User: Which surface of this Gammaproteobacteria glutaredoxin does the nanobody cover?
Target: MSEIIIYAKDYCPYCKTAKALMKSLNWQFHEIDVTHNATAFAEMVSLSQRKTVPQIFIKGEHIGGCDDFKAYLKQRGALSVSGDE
Starting nanobody: QVQLVESGGGSVQAGGSLRLSCAASGNISNIKTMGWFRQAPGKEREGVAALDLSSGSTYYADSVKGRFTVSLDNAKNTVYLQMNSLKPEDTALYYCAASRMGIVALIESERFANYWGQGTQVTVSA

A model of the two together, with the target as the first chain:
Amino acid sequence: MSEIIIYAKDYCPYCKTAKALMKSLNWQFHEIDVTHNATAFAEMVSLSQRKTVPQIFIKGEHIGGCDDFKAYLKQRGALSVSGDE
Amino acid sequence: QVQLVESGGGSVQAGGSLRLSCAASGNISNIKTMGWFRQAPGKEREGVAALDLSSGSTYYADSVKGRFTVSLDNAKNTVYLQMNSLKPEDTALYYCAASRMGIVALIESERFANYWGQGTQVTVSA
């Protein structure tokens, strides 16, 4: 079972991109909105050591932001499922 | 692997106190949060309290605020739940949980608990 968490903000283009990738793969994920939640933002910073969004975790392992997530997908062949690579 | 062992459950009259313990063992270096959940008969399991192991930040459900206190003994890798002013509605099976995620993630969904204890029964009589 893959437990995916994304810490995100409302108006973040990279957050929208990461979520869209997850949806296109039919992956379930839990979003924690940090836009107006200082406690959740501090939690994201503590877990990731980064102050930027998104921050993505899979089964408790920190994957990183949107670019890191794209790299993660390429390494596993998921981003190229359409045959473009 | 991480093992969690709860203890301290029992029966008490309303207004009484109990202290639950959850001893963690195994490879605990990746655990960021420990917390307590409870399940009363006929109800869904709910988060009660949680503790961030590095910052010491805590969470309490509204129903237990001011009555329950979560704390950590780093030397024993043990988290405690001090339950004071107990009410019959506190009767439940209490579970310890440990997570690689933070309090917000764990409390928003228990599926982010990586490890669970076996549960310890707390019974509060009127």

Model: It covers a patch of strands, including the target's Ile5, His30, Ile32 and Phe57, the neighbouring helix from Thr39 to Leu47, and loop residues Glu3, Lys59 and Gly60. Most contacts come from the nanobody's CDR3 loop. Numbering is sequential along each chain, with no antibody scheme. All structures and binding outcomes here are computed, not measured.

User: Taking the starting design as the template, what does V104K do?

Model: The mutant ranks far lower. The binder's Val104, in CDR3, nestles against the target's Ile32, Thr39, Ala40 and Glu43, and its backbone hydrogen-bonds to Glu43. With lysine, no reliable pose emerges. A long, charged chain probably cannot replace a compact hydrophobic one here.

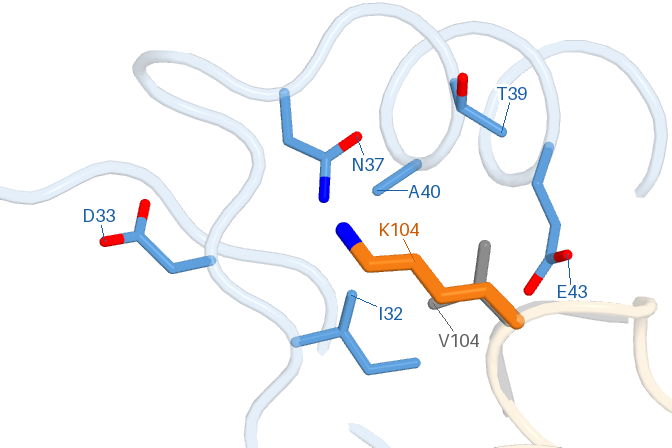
V104K laid onto the earlier pose, with the old side chain gray, the new one orange, and target residues including Ile32, Ala40 and Glu43 blue. Here and below, any dashes link polar atoms that lie close in one sampled model; the description keeps to bonds found in a majority of the models.

User: What about G102I, in the same loop?

Model: It ranks far lower. The binder's Gly102 only grazes the target's Glu43 and Leu47, and the isoleucine mutant cannot be placed with confidence. The loop may need glycine's small size or backbone freedom.

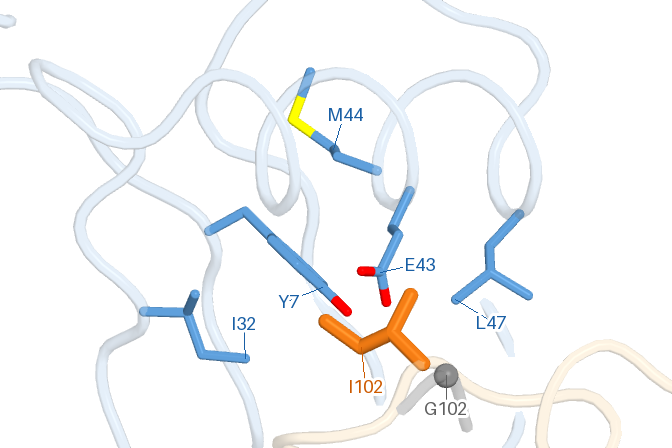
G102I with target Tyr7, Glu43 and Leu47.

User: How does E108A fare?

Model: Its rank is about the same, so the template stays. Glu108 in CDR3 hydrogen-bonds to the target's His30, whereas alanine simply rests against that residue. The hydrogen bond appears dispensable.

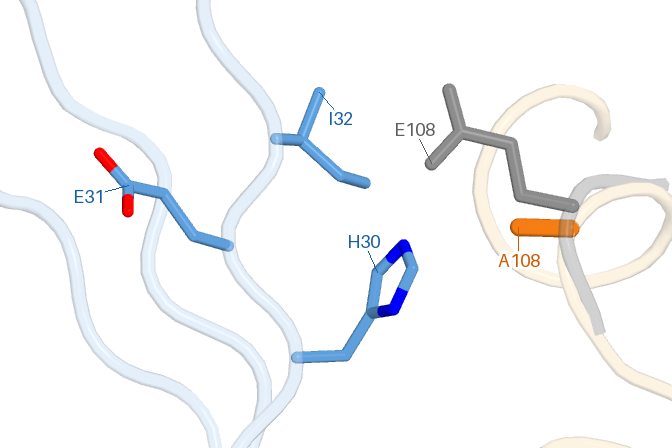
E108A with target His30, Glu31 and Ile32.

User: And I103L?

Model: This mutant ranks lower. The binder's Ile103 hydrogen-bonds through its backbone to the target's Glu43, while leucine leaves the pose uncertain. Isoleucine branches closer to the backbone, which might help shape CDR3.

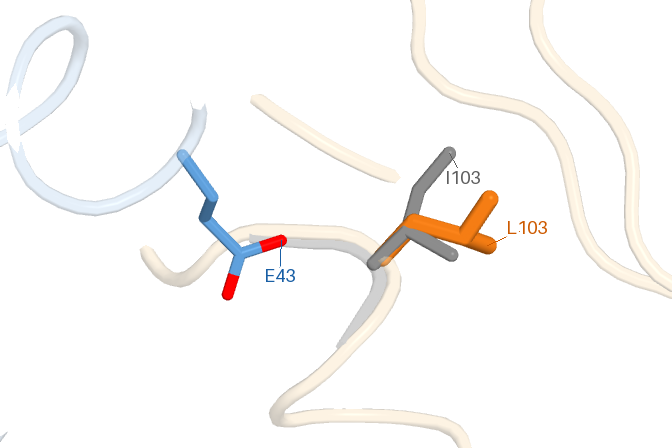
I103L with target Glu43.

User: What happens with M101W?

Model: It ranks lower than the template. Met101 in CDR3 lies against the target's hydrophobic Ile5, Tyr7 and Phe57. Tryptophan keeps Ile5 and Phe57, loses Tyr7 and reaches Glu3, Lys59 and Gly60, while the binder's Arg100 gains contact with Lys59. However, the binder's Val104 leaves Thr39, and its Ala105 loses a backbone hydrogen bond to Glu43. The rigid ring seems to shift the loop away from the helix.

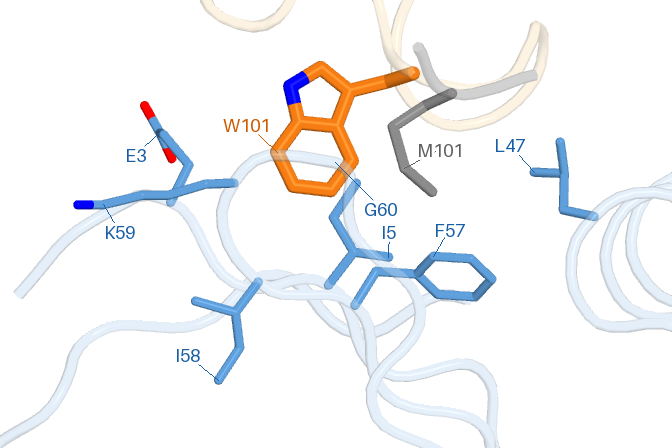
M101W with target Glu3, Ile5, Phe57, Lys59 and Gly60.

User: Where does N114D land?

Model: It ranks higher and becomes the template. Neither asparagine nor aspartate at this CDR3 position makes lasting contact with the target, so the contacts do not explain the gain. The added negative charge might act at a distance or influence the loop's shape.

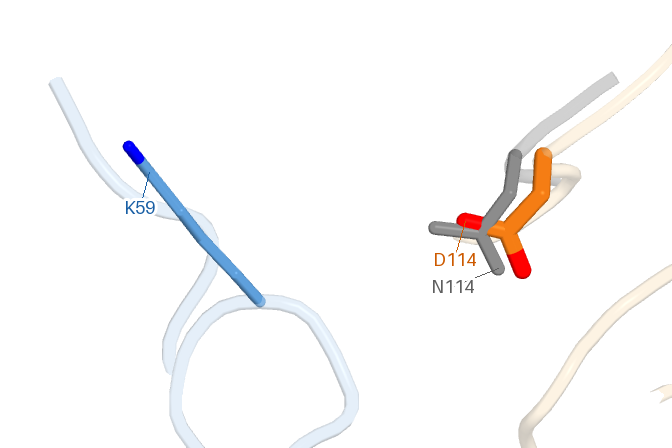
N114D with target Lys59.

User: What does I103L do with Asp114 in place?

Model: Here it ranks far lower. Leucine retains the backbone hydrogen bond to the target's Glu43, so the contacts leave the drop unexplained. Still, the predictions prefer isoleucine in both backgrounds.

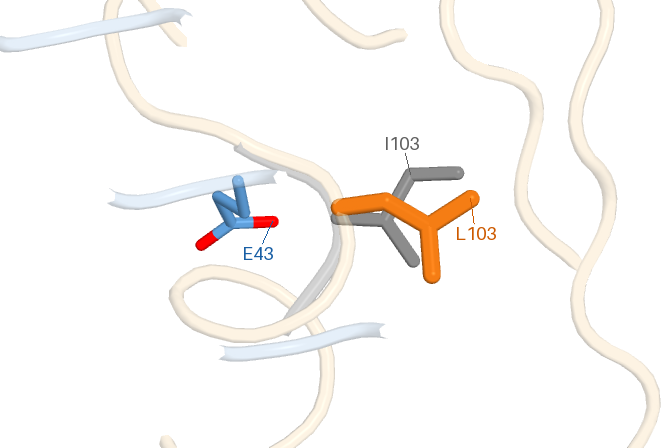
I103L in the Asp114 background, with target Glu43.

User: How about F112H?

Model: The mutant ranks far below the template. Phe112 in CDR3 touches the target's Glu3, Ile5 and His30, and histidine keeps only the latter two. A polar ring may be a poorer partner for hydrophobic Ile5.

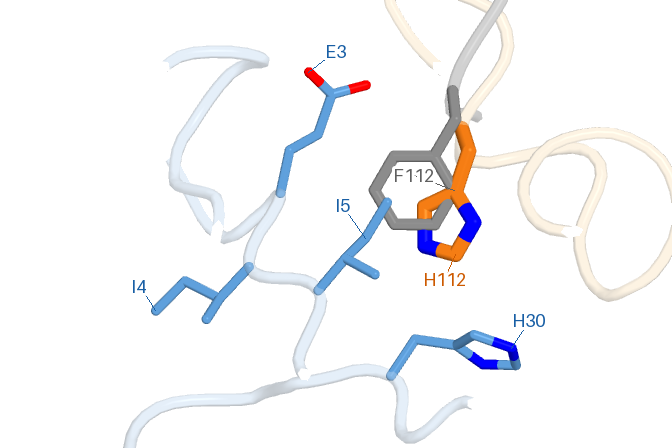
F112H with target Glu3, Ile5 and His30.

User: What comes of I103R?

Model: It ranks far lower. The binder's Ile103 makes its backbone bond to the target's Glu43, but arginine yields no dependable pose, despite a charge that could in principle pair with glutamate. As with leucine, losing isoleucine's shape may be the problem.

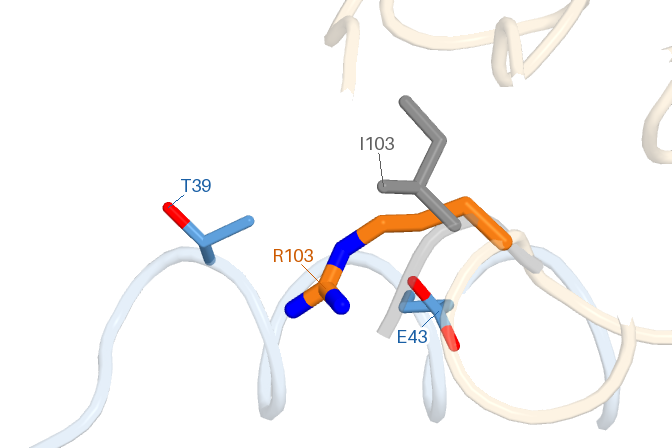
I103R with target Thr39 and Glu43.

User: And E108R?

Model: This one ranks far lower. The template's Glu108 hydrogen-bonds to the target's His30, and with arginine the binding position becomes uncertain. Since alanine is tolerated, the likelier cause is arginine's bulk or positive charge rather than the missing bond.

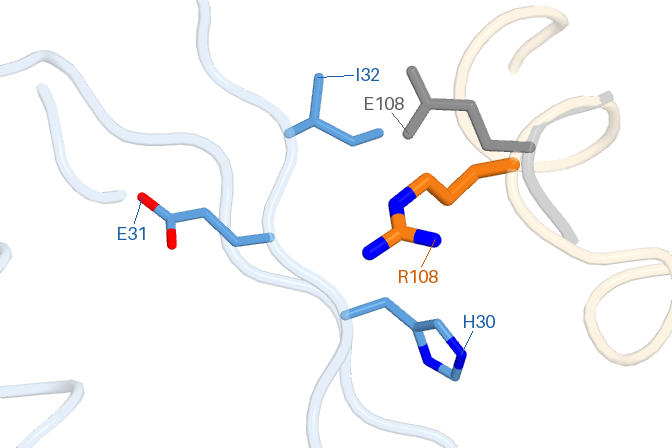
E108R with target His30, Glu31 and Ile32.

User: What is the result of V104A?

Model: The mutant ranks far lower. In this template, Val104 fits against the target's Ile32, Ala40 and Glu43, with its backbone bonded to Glu43. Alanine gives no convincing pose. Taken with lysine, this suggests a site that needs filling by a modest hydrophobic group.

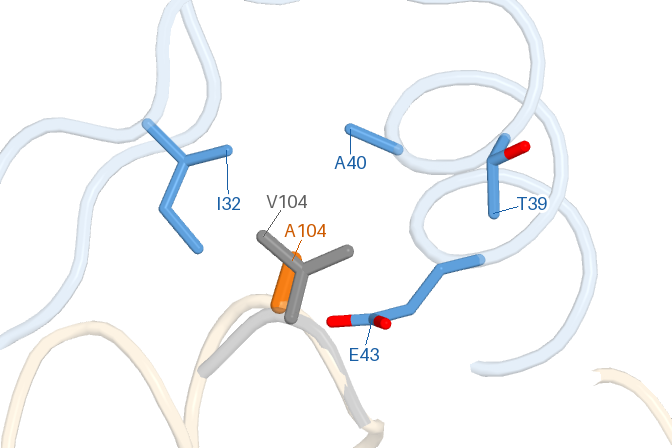
V104A with target Ile32, Ala40 and Glu43.

User: How does K32R, in CDR1, compare?

Model: It ranks about level, and the template is unchanged. The binder's Lys32 just brushes the target's Leu47. Arginine lies against Leu47 and hydrogen-bonds to the target's Ser46, but these contacts bring no clear predicted benefit, perhaps because they are exposed to water.

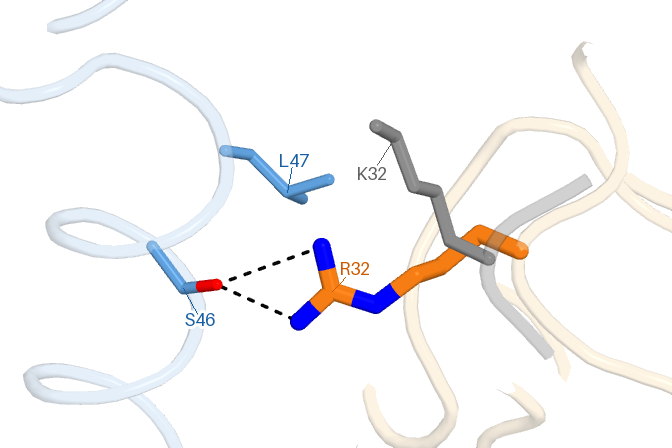
K32R with target Ser46 and Leu47.

User: What does A105V do?

Model: It ranks far lower. Ala105 in CDR3 hydrogen-bonds through its backbone to the target's Glu43. Valine gives up that bond and touches the target's Ile5 and Ile32 instead. The extra bulk plausibly displaces the backbone, costing more than the hydrophobic contact returns.

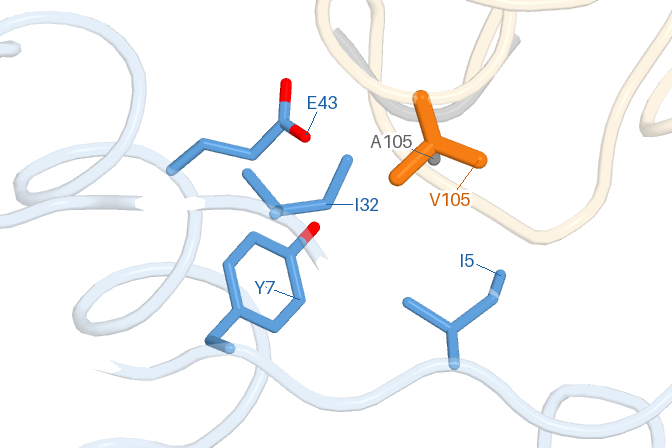
A105V with target Ile5, Ile32 and Glu43.

User: And G102N?

Model: The mutant ranks far below the template. Where the binder's glycine skims the target's Glu43 and Leu47, asparagine leaves no trustworthy pose. Polar and hydrophobic replacements both fare badly, which points to space or backbone geometry as the constraint.

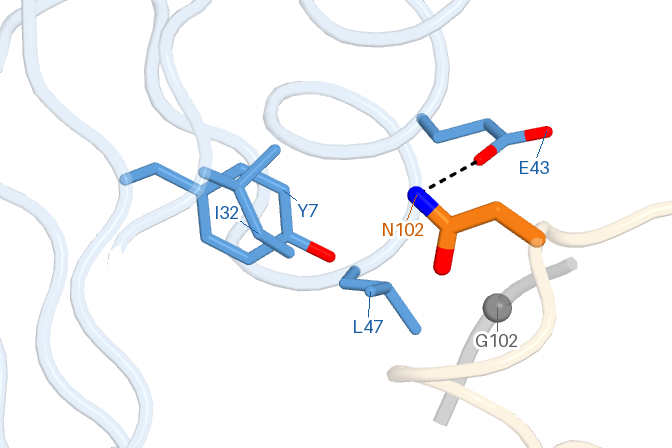
G102N with target Tyr7, Glu43 and Leu47.

User: What happens with F112T?

Model: It ranks far higher and is carried forward as the template. Of phenylalanine's contacts with the target's Glu3, Ile5 and His30, threonine keeps only Ile5. Elsewhere, the binder's Met101 gains the target's Leu47, and its Ser109 gains His30. Removing the ring may let CDR3 settle more closely, which histidine, itself a ring, would not allow.

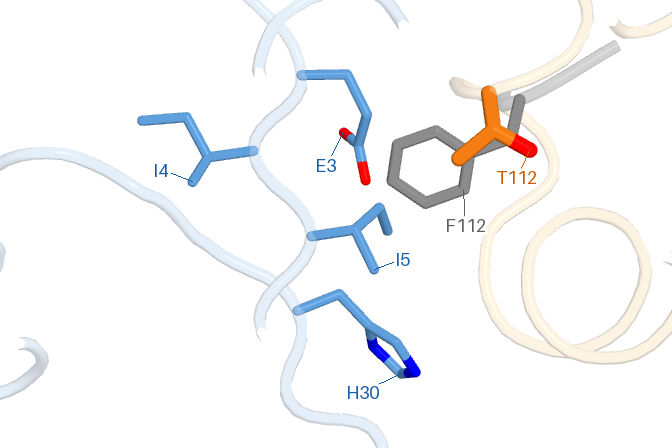
F112T with target Glu3, Ile5 and His30.

User: How does T112Y fare?

Model: It ranks far lower. The binder's Thr112 touches only the target's Ile5, while tyrosine adds Glu3, Ile4 and His30 and hydrogen-bonds to the Ile4 backbone. Yet the binder's Met101 loses Leu47 and its Ser109 loses His30. This supports the idea that a ring here gains local contacts at the expense of the whole loop's fit.

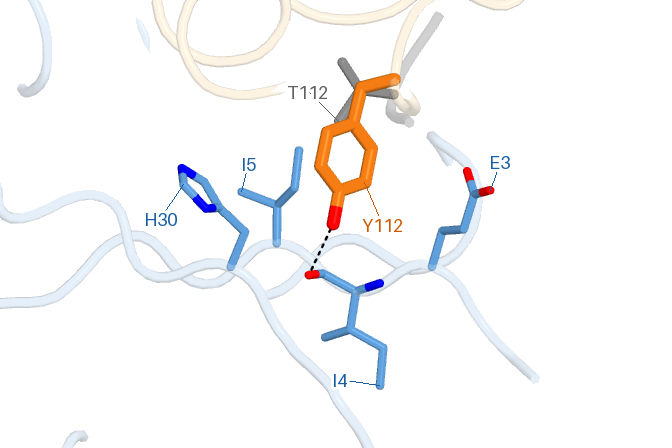
T112Y with target Glu3, Ile4, Ile5 and His30.

User: What about R111K?

Model: The rank is essentially unchanged, so the template stays. Arg111 in CDR3, which starts out hydrogen-bonded to the target's His30, now lies against Glu3 and forms a salt bridge with it. Lysine scarcely reaches Glu3. The bridge seems to add little, though both residues keep the positive charge.

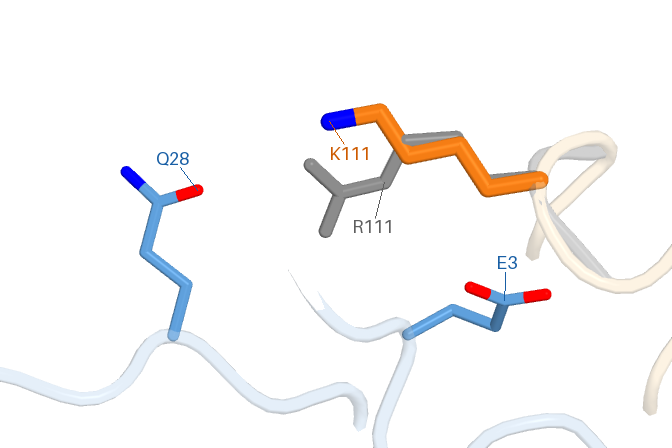
R111K with target Glu3 and Gln28.

User: Which design is best overall?

Model: The one carrying N114D and F112T. It ranks far higher than the start, and its interface is predicted with confidence.
Final sequence: QVQLVESGGGSVQAGGSLRLSCAASGNISNIKTMGWFRQAPGKEREGVAALDLSSGSTYYADSVKGRFTVSLDNAKNTVYLQMNSLKPEDTALYYCAASRMGIVALIESERTADYWGQGTQVTVSA

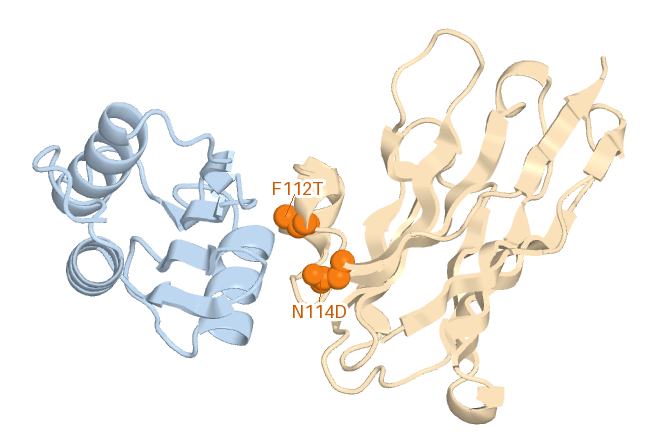
The whole final complex, with the target pale blue, the binder pale orange and side chains that differ from the start as orange spheres.

User: What does this target want from a binder?

Model: The predictions favor a closely fitted CDR3, with the backbone of Ile103, Val104 and Ala105 hydrogen-bonded to the target's Glu43. Along that stretch of the binder they prefer flexible, hydrophobic methionine at 101 against the target's Ile5, Leu47 and Phe57, glycine at 102, isoleucine at 103, compact valine at 104 against the target's Ile32 and Ala40, and small alanine at 105.

They also favor small threonine at binder position 112, beside the target's Ile5, and aspartate at 114, though it has no steady contact. The binder's Arg100 bonds to the target's Lys59 backbone but is untested. Binder positions 32 and 111 accept lysine or arginine, and 108 accepts glutamate or alanine.

The predictions disfavor rings at 101 and 112, larger residues at 102 and 105, leucine or arginine at 103, lysine or alanine at 104, and arginine at 108. Extra contacts at one position appear not to pay when they disturb the rest of the loop.